# Fitting a nanobody to a mixed polar and nonpolar surface

A surface where leucines lie among charged side chains poses a chemical problem: a binder must cover the nonpolar groups without stranding the charges away from water. The target here is the mitochondrial NADH-ubiquinone oxidoreductase 24 kDa subunit homolog C11E3.12 of Schizosaccharomyces pombe. Every structure and binding outcome below comes from computation, not experiment.

Target sequence: MKPIRFFKPENLQLAKAILARYPLRFQSAALVPLLDLAQRQHGTWIPPTAMYEIASLAGVSIDYVHSLILAYPNDFFWRPKKPRVRICNSWMCQQAAEEQGNSNWDSQCRSVATKYGFDVENTGCLGNCFQGPAMWINDKIYGVNTKEKLVDIMEALTQKKN

Starting nanobody: EVQLVESGGGLVQPGGSLRLSCAASGFTFSDFAMGWFRQAPGQEREFVALITWSGGGTSYEDSAKGRFTISRDNAKNTVYLQMNSLKPEDTGVYFCAASYGLWMDSRGYNYWGQGTQVTVSS

Numbering is sequential along each chain. At the start, the binder's CDR2 touches target Lys16, Leu19, Leu24 and Leu57, and its framework meets target Arg25. CDR3 spans target Pro3, the Leu24–Arg25 loop and the helix carrying Glu53 and Leu57. Each step is compared with the best design so far, called the reference.

## CDR3 and its neighbors

Q: What does the CDR3 mutation Tyr111→Leu do?

A: Predicted affinity is about unchanged, and the reference stays. Tyrosine only grazes target Met1, and leucine has no steady contact. Elsewhere the binder gains contacts with target Met1 and Gln27 but loses polar links to Arg25 and packing on Glu53, changes that may cancel.

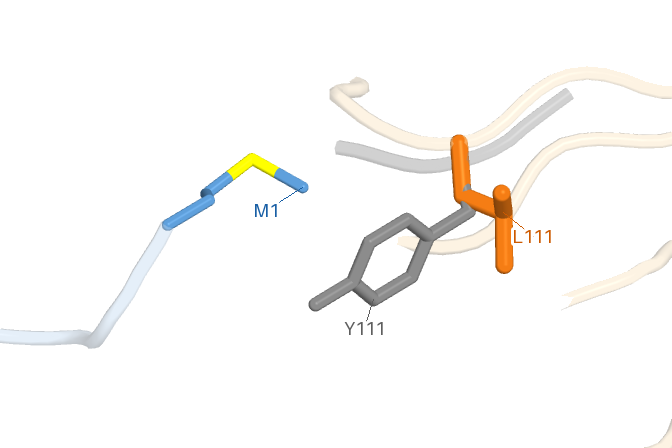
Tyr111→Leu near target Met1, with the old side chain gray, the new one orange and the target blue. The close-ups each come from a single predicted structure, whose polar contacts are dashed; the text follows the consensus of the predictions, so the two can differ.

Q: How does Leu102→Ile in CDR3 fare?

A: Predicted affinity increases, making this the reference. Both isomers rest against target Leu24 and Gln27 and share a backbone hydrogen bond with Leu57, while binder Asp62 loses its salt bridge to target Arg25. These contacts do not explain the gain.

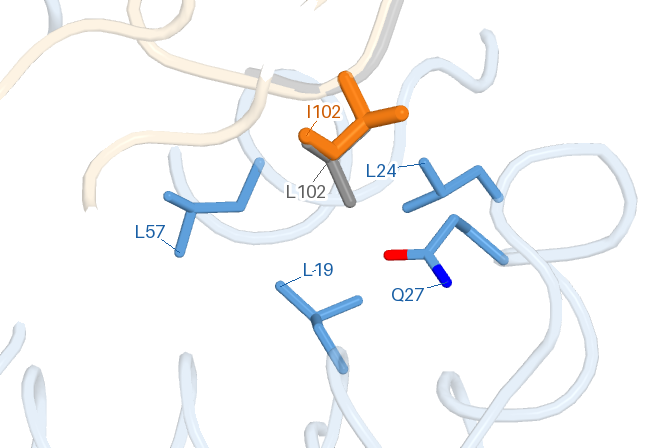
Leu102→Ile among target Leu19, Leu24, Gln27 and Leu57.

Q: What follows from Tyr100→Met with Met104→Trp, both in CDR3?

A: The pair greatly underperforms in silico and is dropped. In the reference, Tyr100 lies against target Pro3, Arg5 and Leu57 and hydrogen-bonds to Glu53, while Met104 covers target Leu24 and Arg25. The variant cannot be placed reliably, and neither mutation can be blamed alone.

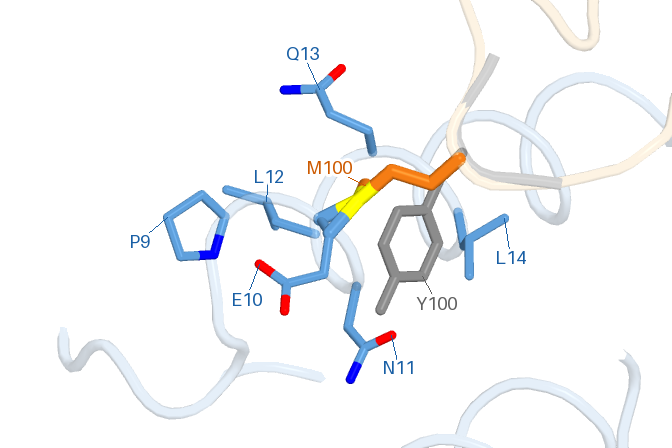
Tyr100→Met, with the reference overlaid on the variant's pose, near target Pro9 through Leu14.

Q: And if Met104→Trp comes with Gly101→Lys?

A: Predicted affinity decreases sharply, so the reference holds. Binder Gly101 normally skims target Ser56 and Leu57, where a long side chain may not fit. Tryptophan is also suspect, being common to both losses, but no dependable complex emerges to show why.

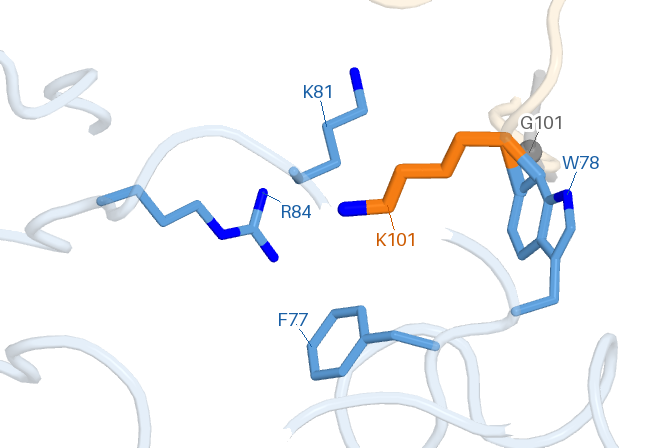
Gly101→Lys, with the binders overlaid, near target Phe77, Trp78, Lys81 and Arg84.

Q: What about Thr52→Met in CDR2 with Gly101→Asn?

A: This step underperforms heavily in silico and is discarded. Binder Thr52 sits against target Leu24 in the reference; the variant's contacts are uncertain. Both mutations enlarge small residues, so crowding is plausible at either position.

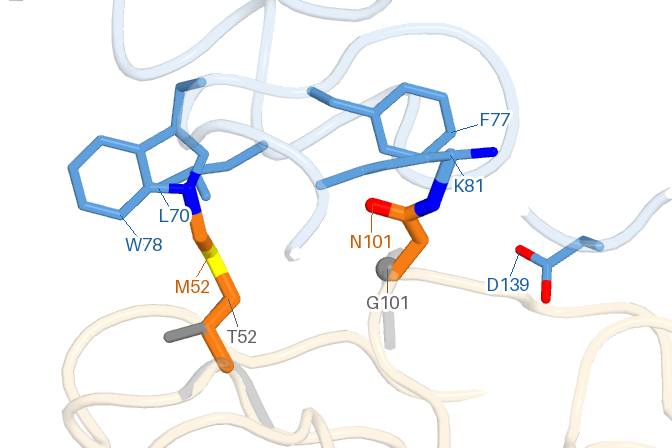
Gly101→Asn and Thr52→Met, with the binders overlaid, near target Leu70, Phe77, Trp78, Lys81 and Asp139.

## CDR1 and the surrounding loops

Q: How do Phe32→Tyr in CDR1 and Met104→Phe in CDR3 perform together?

A: Predicted affinity increases greatly, and both enter the reference. Tyr32 brushes target Pro3, as phenylalanine does, and now Arg5 too. Phe104 keeps methionine's target partners, Leu24 and Arg25. A rigid ring may cover the leucine and arginine's hydrocarbon stem better, though the two mutations are not separated.

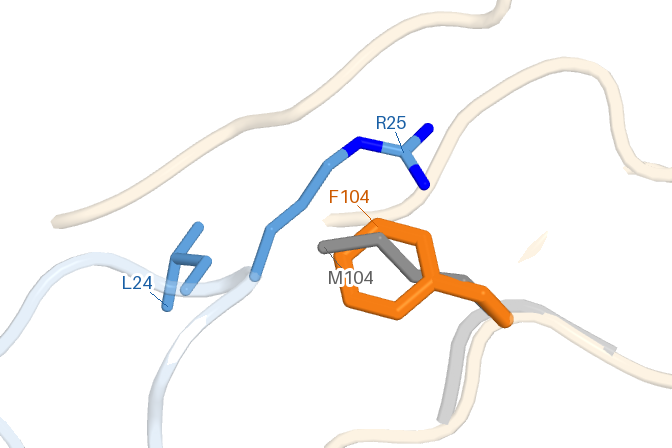
Met104→Phe beside target Leu24 and Arg25.

Q: What happens with Trp53→Asp in CDR2 and Asn110→Arg in CDR3?

A: A large decrease in predicted affinity rules the pair out. In the reference, Trp53 leans on target Lys16, and Asn110 hydrogen-bonds to the backbone of target Met1. Aspartate could in principle pair with lysine, but no trustworthy arrangement supports that.

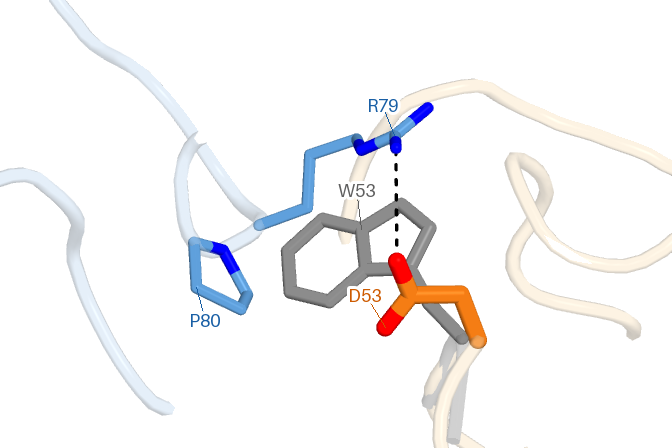
Trp53→Asp, with the binders overlaid, near target Arg79 and Pro80.

Q: What is the effect of Asp31→Asn with Tyr32→Phe in CDR1?

A: The variant underperforms by a wide margin in silico and is set aside. Binder Asp31 lightly touches target Arg5 and Lys16, and Tyr32 grazes target Pro3 and Arg5; their replacements cannot be located confidently. Since earlier references tolerate Phe32, losing a negative charge near two basic residues is the likelier cause.

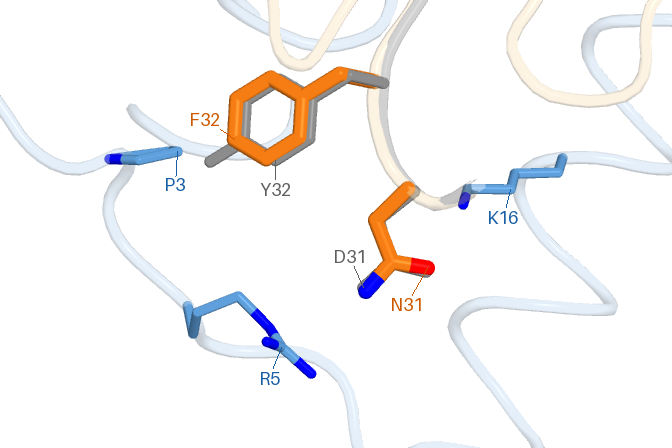
Tyr32→Phe and Asp31→Asn with target Pro3, Arg5 and Lys16.

## CDR2 and the loops on either side

Q: Where do Thr58→Leu in CDR2 and Tyr100→Ile in CDR3 lead?

A: Predicted affinity stays about level, and neither is kept. Binder position 58 only brushes target Leu24 either way. Ile100 retains target Pro3, Arg5 and Leu57 and adds Ser56, but gives up the Glu53 hydrogen bond. Binder Asp31 gains a salt bridge to target Lys16, while Ile102 loses its backbone bond to target Leu57. Such gains and losses may balance.

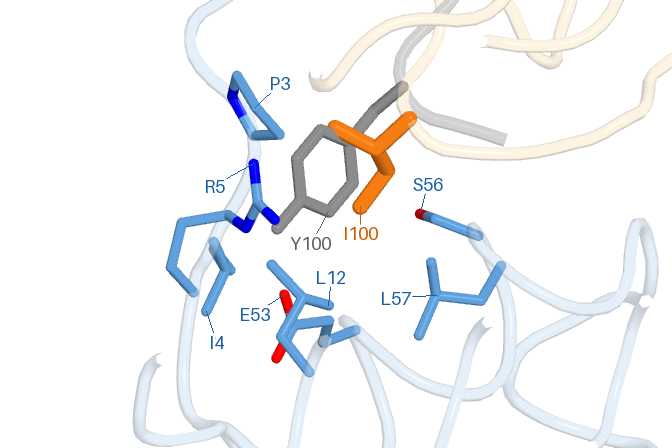
Tyr100→Ile among target Pro3, Arg5, Glu53, Ser56 and Leu57.

Q: What comes of Gly57→Ser and Ser59→Asp in CDR2, plus Tyr100→Trp?

A: The trio outperforms the reference in silico and replaces it. Light CDR2 contacts become closer ones: Ser57 rests on target Leu24, and Asp59 forms a salt bridge with target Arg25. Trp100 reaches target Leu12 while preserving the Glu53 hydrogen bond. Charge pairing and a broader ring could both help, but their shares are unknown.

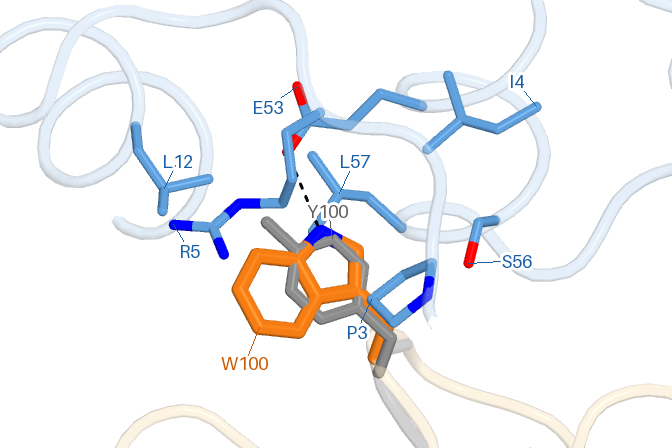
Tyr100→Trp among target Pro3, Arg5, Leu12, Glu53 and Leu57.

Q: How does Asp31→Ile fare alongside Ser57→Gly and Asp59→Ser?

A: Predicted affinity decreases steeply, leaving the reference in place. The step replaces Asp31, which has a backbone hydrogen bond with target Lys16, and the CDR2 side chains meeting target Leu24 and Arg25. The new pose is unreliable, but removing two acids near basic residues plausibly matters.

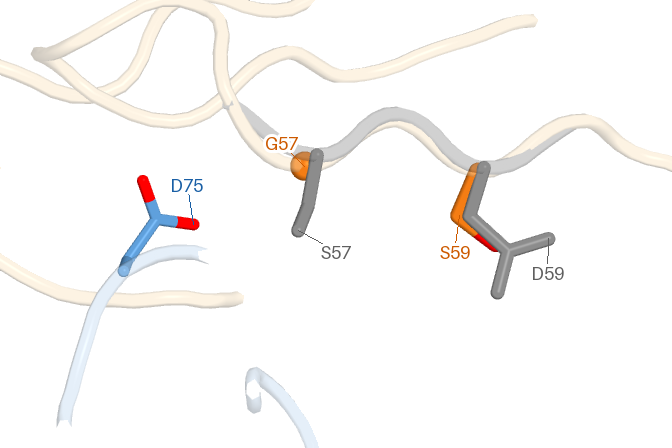
Ser57→Gly and Asp59→Ser, with the binders overlaid, near target Asp75.

Q: What if Ser57→Gly and Asp59→Ser accompany Ile102→Met?

A: This combination strongly underperforms in silico and is not retained. Beyond the same CDR2 changes, a flexible chain replaces the branched one lying against target Leu24 and Gln27. That may loosen the fit, though no credible pose confirms it.

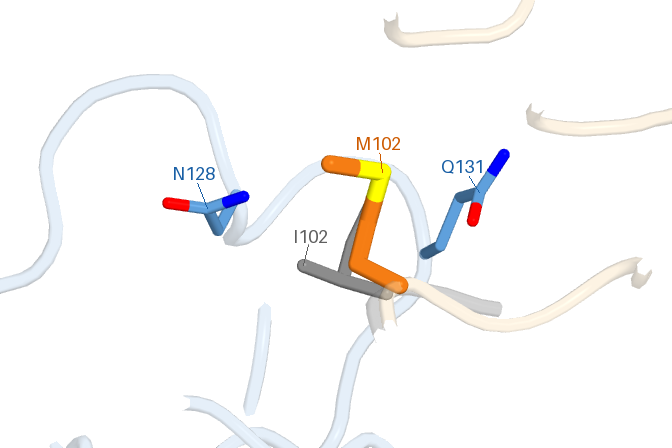
Ile102→Met, with the binders overlaid, near target Asn128 and Gln131.

Q: What results from Tyr32→Leu with Asp59→Ser?

A: There is a large decrease in predicted affinity, and the reference stands. The binder loses a ring that now rests on target Pro3 and the acid paired with Arg25, and its placement becomes uncertain. Asp59→Ser recurs in these losses, suggesting that the salt bridge matters, though it is not tested alone.

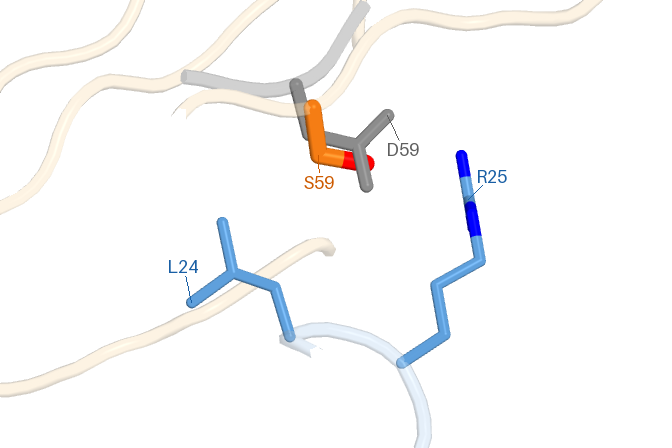
Asp59→Ser beside target Leu24 and Arg25.

Q: What does Trp53→Glu do by itself?

A: It underperforms severely in silico, so tryptophan stays. The ring lies against target Lys16, whereas glutamate yields no convincing complex. An opposite charge apparently cannot replace broad packing along lysine's hydrocarbon chain, which also fits the aspartate result.

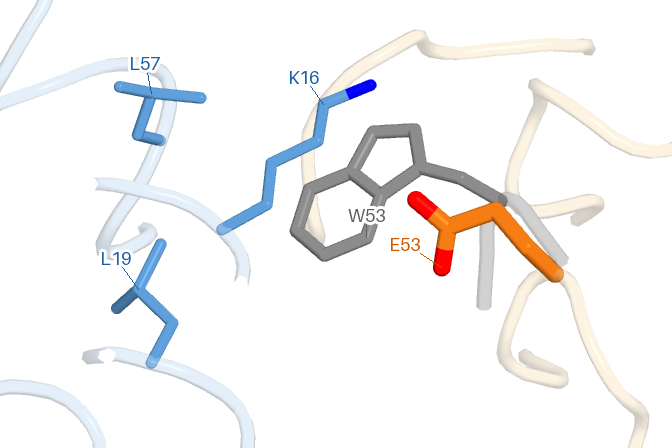
Trp53→Glu with target Lys16, Leu19 and Leu57.

## The whole interface

The best design carries Phe32→Tyr, Gly57→Ser, Ser59→Asp, Tyr100→Trp, Leu102→Ile and Met104→Phe, and far outperforms the start in silico, with a confidently modelled interface.

Final nanobody: EVQLVESGGGLVQPGGSLRLSCAASGFTFSDYAMGWFRQAPGQEREFVALITWSGGSTDYEDSAKGRFTISRDNAKNTVYLQMNSLKPEDTGVYFCAASWGIWFDSRGYNYWGQGTQVTVSS

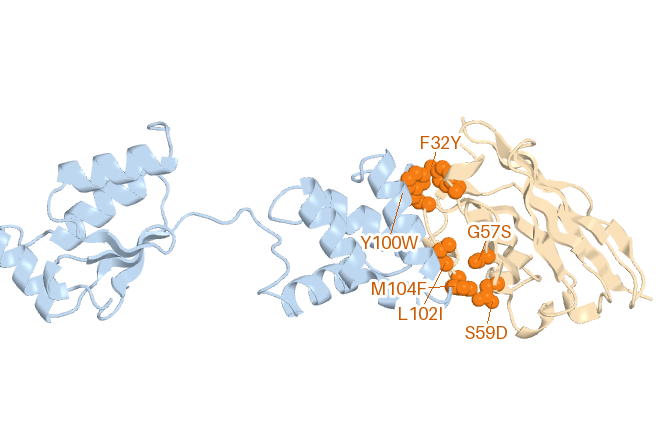
The final complex, with the target pale blue, the binder pale orange and side chains that differ from the start as orange spheres.

The predictions favor nonpolar cover for target Leu24, from branched Ile102 and aromatic Phe104, with binder Asp59 pairing with the adjacent target Arg25. They favor binder Trp53 against target Lys16, with acidic Asp31 nearby. At binder position 100, a bulky hydrophobic side chain suits target Pro3 and Leu57; tryptophan also reaches Leu12 and bonds to Glu53. Binder Trp103, never varied, covers target Ser56, Gly59 and Val60, while binder Tyr32 and Asn110 meet the target's N-terminus.

The clearest thing to avoid is an acid at binder position 53. On the weaker evidence of combined mutations, the predictions also disfavor tryptophan at 104, enlarging Gly101 or Thr52, and removing the acids at 31 and 59.